# Side-chain swaps in an antibody Fv against a response regulator

The starting design is an antibody Fv that sits across a mostly helical face of a response regulator transcription factor from the Terrabacteria group. Structures and changes in binding all come from computer modelling, with nothing measured at the bench.

Target sequence, possibly a single domain: MSQKPDSEQGGRLDRLTSREREILECIVGGQSNKEIAATLLISEKTVKNHVSNILRKLELADRTQAAIYALKRGVAGRRLNE

Starting design: VH: EVQLVQSGAEVKKPGASVKVSCKASGYNIKRHILYWVRQAPGQGLEWIGEIFLLYDLINFNEKFKSRATLTVDTSTSTAYLELSSLRSEDTAVYYCARFLLNTYWGQGTLVTVSS VL: DIQMTQSPSSLSASVGDRVTITCKASQNVYFWLAWFQQKPGKAPKGLIRSTDILQSGVPSRFSGSGSGTDFTLTISSLQPEDFATYYCQQFGLVPITFGQGTKVEIK

Structure prediction before any mutation:
């Protein structure tokens, strides 16, 4: 999929459900799907489905990109080039 | 059980430095953002800065950037805030807090700066 | 820097009342808004993260809503233990900023 710059700019984050935002926080914390499942008391299968939906909604290729995206524009709003 | 336990109250003179500790237990200190926040008497909350070791990330409120240092000793799971060139307006309760998922706060450390 | 403005600055209410506190951000913070409770002499306690996600151990009478720049904390049936000051906090952009607080007093 295209990895376009985030024009309009946090609009993709608005697509996430509350559950998807929780999972994204776990991804920022470096958790595996097994760890996320334990943290949120849901199945690994459910976690995988949510991770896939997050990646699709954010138009990102993998969970590392999702963590970085969130740190820069969402969950943290952080500068990472320090 | 997540706990953040801070060092005891300090009394300092203007121009001195203070180093406040925050010992984390019940989680991996590297995997969460740790904030430092202060609250002057009768005032609201003011963010000083943060550290997130997983990404080698340190950010400061510009107000404190020239005087504040944030470090973590991973062997003891202890975070430190050092604030130098203290002034009377730095009198406050200083808190550490874990961010991401549930938020947990330390009990606070009163720092009093008086001439 | 993002300014966070809470309304009202204080309120008095009776046990059982529905209490609503609002928080306005000077810029879009999306869903990255948290609510904290603080009692006199105590550390803040997290209530709600990411607009509407209730933190563990927080009673279900607390709820959050909103998005973008306008956010609301609701206490559906005020209890005596809810006497406290409530703060909103945005975490969408550094520096992290807090609202000035809303003091809730029980009549």
């Amino acid at each position: 999929m295209s990895q376009k710059p985030d024009s309009e700019q946090g609009g993709r984050l608005d697509r996430l459900t509350s559950r998807e935002r929780e999972i994204l926080e776990c991804i920022v914390g470096g958790q595996s799907n097994k760890e996320i499942a334990a943290t949120l008391l849901i199945s690994e299968k459910t976690v995988k489905n949510h991770v896939s939906n997050i990646l699709r909604k954010l138009e990102l290729a993998d969970r590392t990109q999702a963590a970085i995206y969130a740190l820069k524009r969402g969950v943290a709003g952080r500068r990472l080039n320090e | 059980e997540v706990q953040l336990v801070q060092s005891g109250a300090e009394v300092k003179k203007p121009g001195a430095s203070v180093k406040v500790s925050c010992k984390a237990s019940g989680y991996n200190i590297k995997r969460h953002i740790l904030y430092w926040v202060r609250q002057a008497p009768g005032q609201g909350l003011e963010w000083i800065g943060e550290i997130f070791l997983l990404y080698d990330l340190i950010n400061f409120n510009e107000k404190f950037k020239s005087r504040a240092t944030l470090t973590v000793d991973t062997s003891t799971s202890t975070a430190y805030l050092e604030l130098s060139s203290l002034r009377s307006e730095d009198t406050a309760v200083y808190y550490c807090a874990r961010f991401l998922l549930n938020t947990y706060w330390g009990q606070g450390t009163l720092v009093t700066v008086s001439s | 820097d993002i300014q966070m403005t809470q309304s009202p600055s204080s309120l008095s209410a009776s046990v059982g009342d529905r209490v609503t506190i609002t928080c306005k951000a000077s810029q879009n913070v999306y869903f990255w808004l948290a609510w904290f409770q603080q009692k006199p002499g105590k550390a803040p306690k997290g209530l709600i993260r990411s607009t509407d996600i209730l933190q563990s151990g927080v009673p279900s009478r607390f709820s959050g809503s909103g998005s973008g720049t306008d956010f609301t904390l609701t206490i559906s049936s005020l209890q005596p233990e809810d006497f406290a000051t409530y703060y909103c906090q945005q975490f969408g952009l550094v520096p992290i900023t807090f609202g000035q607080g809303t003091k809730v007093e029980i009549k």

HC and LC mark the binder's heavy and light chains, each numbered sequentially rather than by an antibody scheme. The HC loops cover target E25 to G30 and L71, while HC Y35 and HC E50 hold target R78. The LC meets the charged helix bearing target R21, E22 and E25, and also lies against target G74 to G77. Each round is compared with the template, the best design so far.

## Round 1: LC Y30A, LC I53K and LC I96Y

With LC Y30A, I53K and I96Y together, predicted binding is weaker. LC A30 touches target L13 where the tyrosine lay against target G10, and LC Y96 gains a hydrogen bond to target R73. LC K53 hydrogen-bonds to target S18 but brings a positive charge close to target R21. The pose shifts, and HC L54 and Y55 lose hold of target G29 and V28. Charge repulsion may contribute, though no swap is isolated.

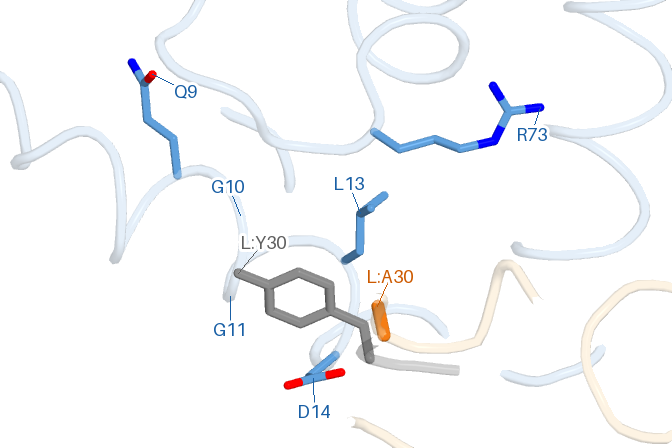
LC Y30A near target G10, L13 and R73, with the old side chain gray, the new one orange and target residues blue. These views use one predicted model apiece and draw its polar contacts as dashes; the discussion ignores those that don't recur across predictions.

## Round 2: HC R31S

HC R31S gives a predicted loss. In CDR-H1, the arginine forms a salt bridge with target E35 and a hydrogen bond to the target G30 backbone, whereas serine only grazes target G29. Reach and positive charge both appear useful here.

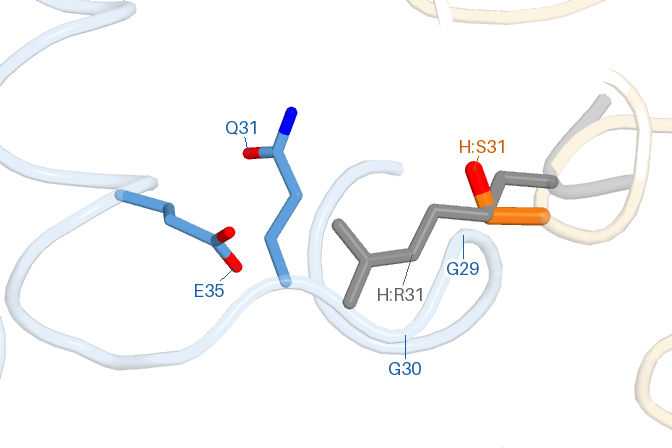
HC R31S beside target G29, G30 and E35.

## Round 3: LC S50P

The LC S50P variant is predicted to bind much worse, and it has no reliable pose. This CDR-L2 serine hydrogen-bonds to target R21 through both backbone and side chain. Proline lacks the hydroxyl and constrains the backbone, which may disrupt that arrangement.

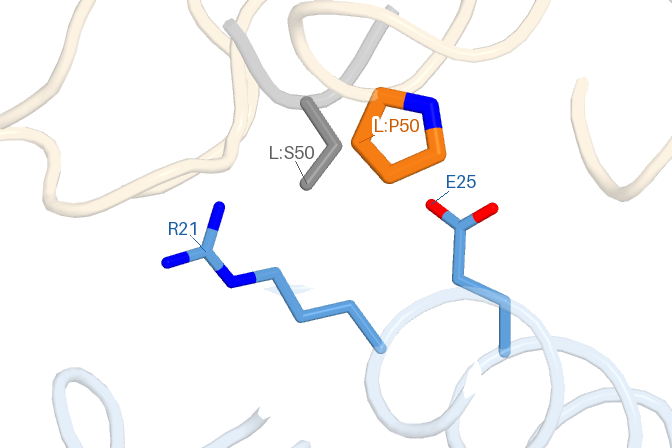
LC S50P with target R21 and E25.

## Round 4: HC L101Y

HC L101Y brings a large predicted loss. The CDR-H3 leucine rests against target E25 and C26. Tyrosine keeps the C26 contact and makes a backbone hydrogen bond to E25, but HC L54 and Y55 lose their packing on target G29 and V28. The larger ring may unseat the neighbouring loop, at a cost that new hydrogen bonds do not repay.

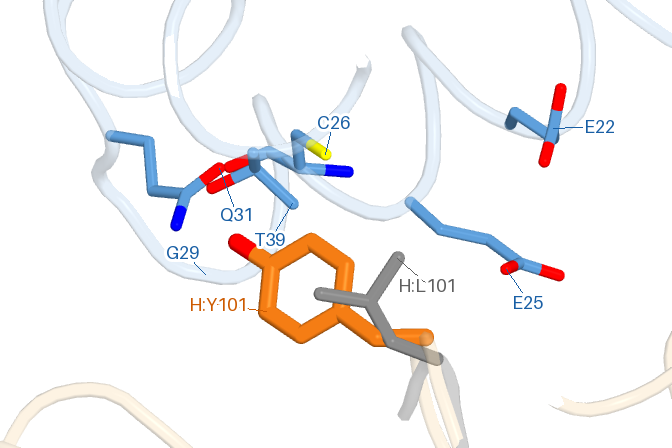
HC L101Y among target E22, E25, C26 and G29.

## Round 5: HC L54F

Predicted binding is weaker with HC L54F. The CDR-H2 leucine lies against target G29, while phenylalanine finds no lasting contact. Glycine exposes the helix backbone, and a branched aliphatic group probably fits this shallow surface better than a rigid ring.

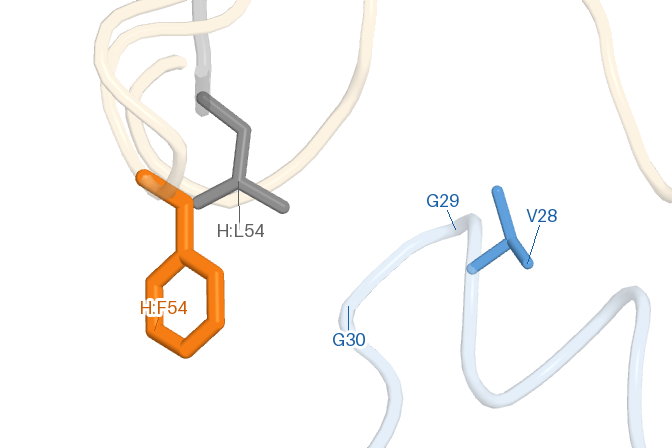
HC L54F next to target V28, G29 and G30.

## Round 6: LC G92Y

For LC G92Y, the result is a predicted loss. The CDR-L3 glycine only skims target G74, A76 and G77. Tyrosine adds packing against target R73, but HC L100 leaves target V28 and LC F31 leaves target D14. Bulk here may disturb the fit elsewhere.

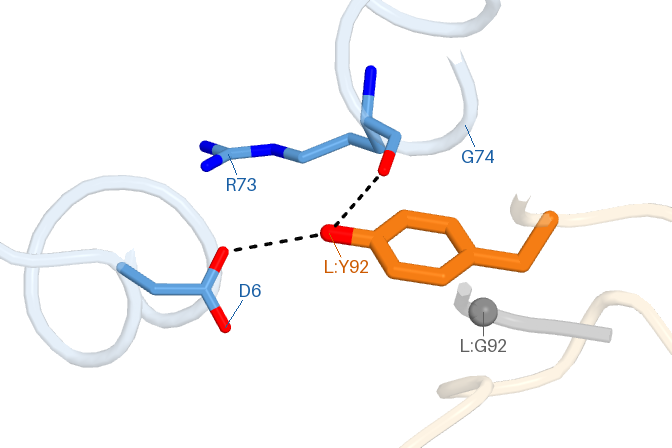
LC G92Y with target D6, R73 and G74.

## Round 7: LC S50R

LC S50R makes predicted binding far weaker, and the complex cannot be placed with confidence. Arginine would put a long, positive side chain where serine bonds to target R21, itself positive. Together with the proline result, this suggests that the position suits a small polar residue.

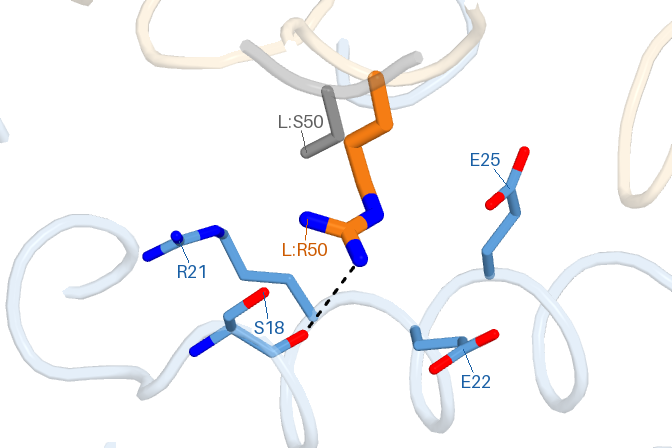
LC S50R near target S18, R21, E22 and E25.

## Round 8: HC L100I, LC R49W and LC D52P

Combining HC L100I with LC R49W and D52P produces a large predicted loss and no dependable pose. In the template, HC L100 lies on target E25 and V28, LC R49 pairs with target E22 and E25, and LC D52 bonds to target S18 and R21. Removing the complementary LC charges is a plausible cause, but the effects cannot be separated.

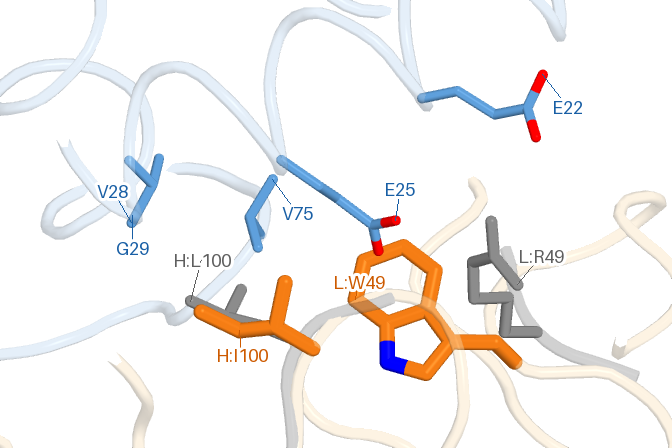
HC L100I and LC R49W, laid onto the earlier design's pose, with target E22, E25 and V28.

## Round 9: LC F31I

With LC F31I, the design is predicted to bind worse. The CDR-L1 phenylalanine spans target D14 and R21. Isoleucine retains only the R21 contact, and LC S50 loses its side-chain hydrogen bond to that arginine. A broad aromatic face probably covers this patch better.

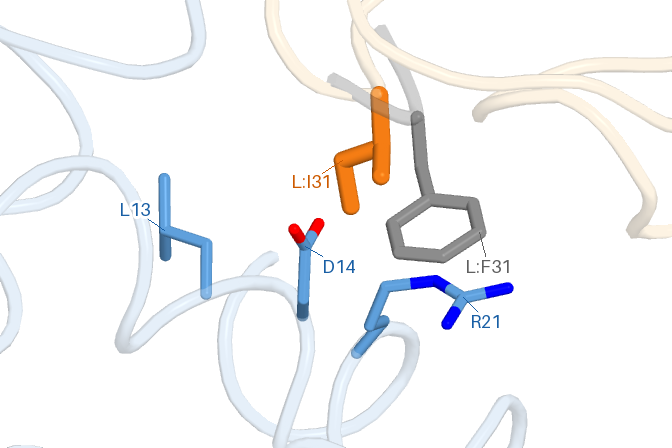
LC F31I with target L13, D14 and R21.

## Round 10: HC R31S, HC L100M and LC W32M

Predicted binding is much weaker when HC R31S, HC L100M and LC W32M are combined. The pose is too uncertain for new contacts to be read. Beyond removing the salt bridge to target E35, the swaps put flexible methionines in place of the leucine on target V28 and the tryptophan on target L13, R21, G74 and V75. HC R31S alone costs less, so one or both methionines probably add to the loss.

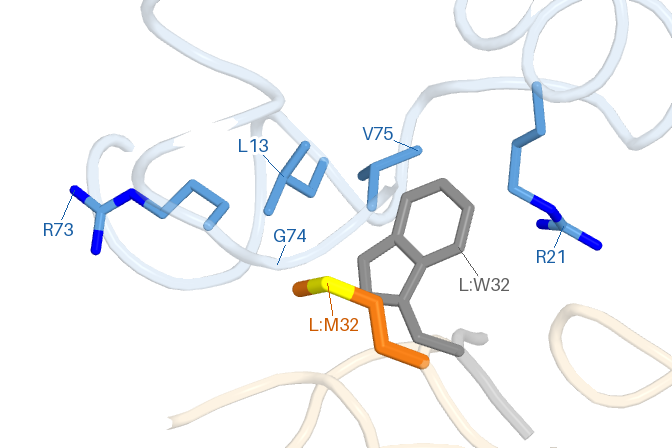
LC W32M with target L13, R21, G74 and V75.

## Round 11: HC Y55W, HC L101R and LC V94W

HC Y55W, HC L101R and LC V94W together give a large predicted loss, leaving no trustworthy pose. In the template, HC Y55 bonds to the target V28 backbone and lies against V28 and L71, HC L101 covers target E25 and C26, and LC V94 meets target G77 and R78. Each swap enlarges a residue already in contact, so crowding is possible, though no single swap can be blamed.

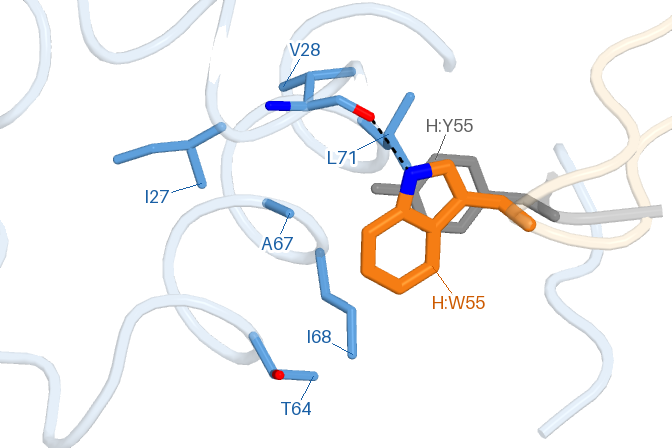
HC Y55W near target V28, I68 and L71.

## Round 12: HC I33F

HC I33F gives a predicted gain. The CDR-H1 isoleucine only brushes target A76 and R78, whereas phenylalanine reaches target L71, a contact that HC F52 gives up. The ring appears to fill spare room beside a hydrophobic side chain. This variant becomes the template.

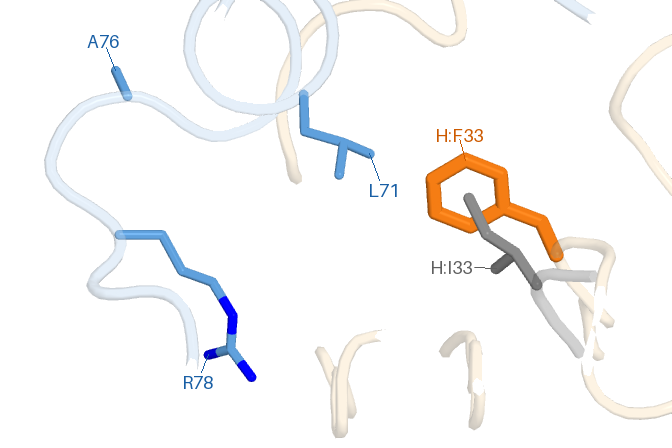
HC I33F with target L71, A76 and R78.

## Round 13: HC I58L

Predicted binding is essentially unchanged by HC I58L. The CDR-H2 isoleucine has no persistent target contact, and leucine only grazes target R79, consistent with a peripheral position. The template keeps isoleucine.

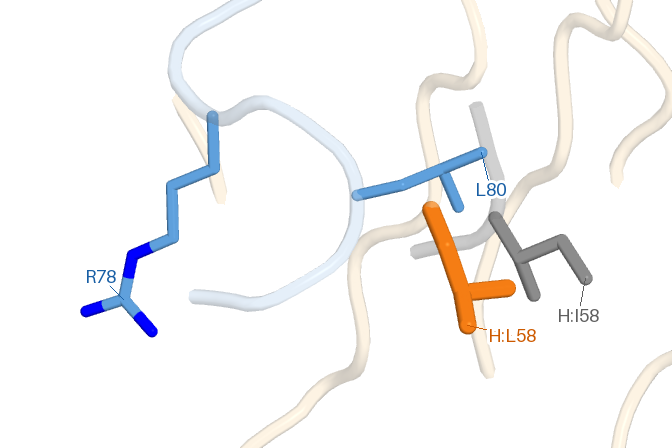
HC I58L near target R78 and L80.

## Round 14: LC R49N

The LC R49N variant is predicted to bind far worse. This framework arginine forms salt bridges with target E22 and E25, while the shorter, neutral asparagine offers only a hydrogen bond to E25. The acidic patch appears to need a positive partner, which also fits the loss in the round containing LC R49W.

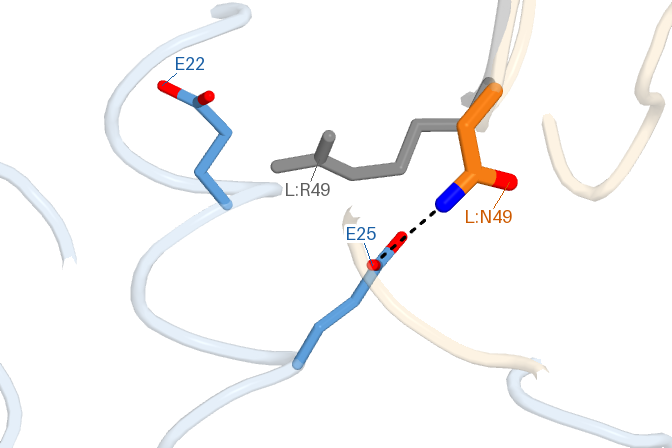
LC R49N facing target E22 and E25.

## Round 15: HC T103I, LC W32Y and LC I96L

With HC T103I, LC W32Y and LC I96L, predicted binding is stronger. In the current template, LC W32 only lightly touches target L13, E25 and A70. Tyrosine settles against target L13, R73, G74 and V75 and hydrogen-bonds to the R73 and G74 backbone. LC L96 reaches target R78, where isoleucine had no stable contact, and HC position 103 lacks a stable contact with either residue. HC F52 regains target L71, while HC L101 leaves target C26.

The new LC contacts offer a likely explanation, but none of the swaps is tested alone. All three enter the template.

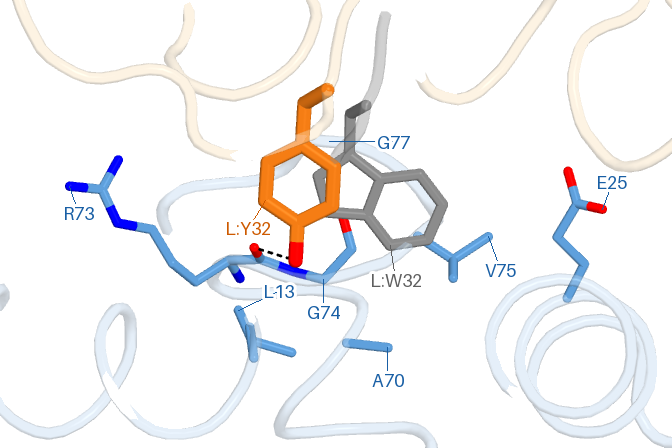
LC W32Y with target L13, R73, G74 and V75.

## Round 16: HC Y35W

HC Y35W leaves predicted binding about level. Tyrosine lies against target R78 and hydrogen-bonds to it, while tryptophan makes no lasting contact, and LC S50 also loses its side-chain bond to target R21. The contacts do not explain why this costs so little. The template keeps tyrosine.

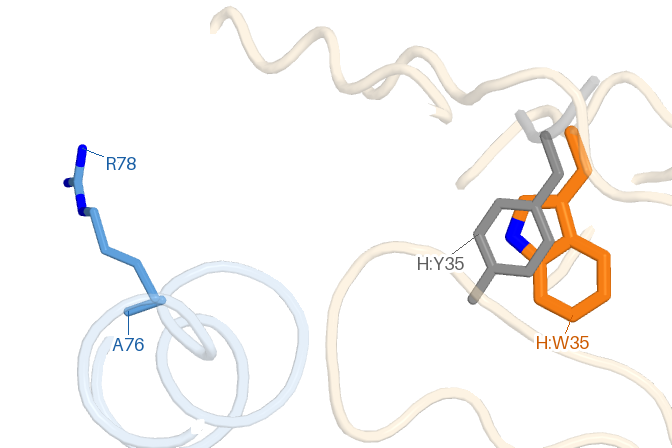
HC Y35W beside target A76 and R78.

## The final design

The best design overall is the round 15 template, carrying HC I33F, HC T103I, LC W32Y and LC I96L. Its predicted binding is much stronger than that of the starting design, although the modelled interface is only moderately confident.

Final design: VH: EVQLVQSGAEVKKPGASVKVSCKASGYNIKRHFLYWVRQAPGQGLEWIGEIFLLYDLINFNEKFKSRATLTVDTSTSTAYLELSSLRSEDTAVYYCARFLLNIYWGQGTLVTVSS VL: DIQMTQSPSSLSASVGDRVTITCKASQNVYFYLAWFQQKPGKAPKGLIRSTDILQSGVPSRFSGSGSGTDFTLTISSLQPEDFATYYCQQFGLVPLTFGQGTKVEIK

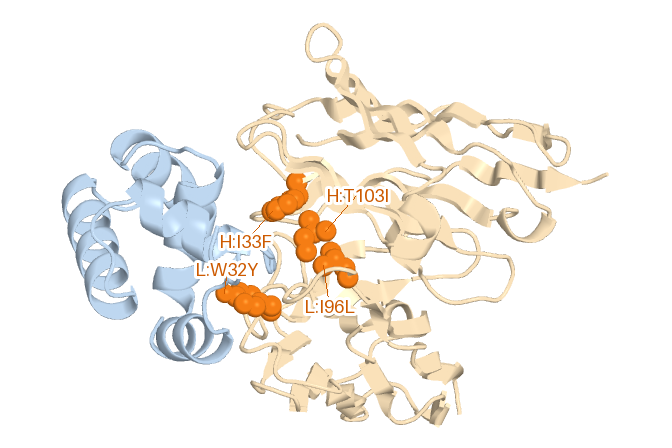
The final complex, with the target pale blue, the binder pale orange and side chains that differ from the start as orange spheres.

## What this target wants from a binder

On the charged helix, the predictions favor a long positive side chain at LC 49 facing target E22 and E25. They favor a small polar serine at LC 50 and an aromatic ring at LC 31 against target R21, which also pairs with LC D52. Arginine at HC 31 is preferred for reaching target E35.

Around target V28, G29 and L71, the favored design uses close hydrophobic packing, with aromatics at HC 33, 52 and 55 and leucines at HC 54, 100 and 101. Single swaps support the choices at HC 33, 54 and 101. Along the target loop from R73 to R78, it places LC Y32 against exposed backbone and LC L96 and HC E50 against R78, though their separate contributions are unknown.

The predictions disfavor neutralizing HC R31 or LC R49, putting proline or arginine at LC 50, and adding rings at HC 54, HC 101 or LC 92. Extra bulk appears to help where it fills spare room, as at HC 33, and to hurt where it displaces existing contacts across the interface.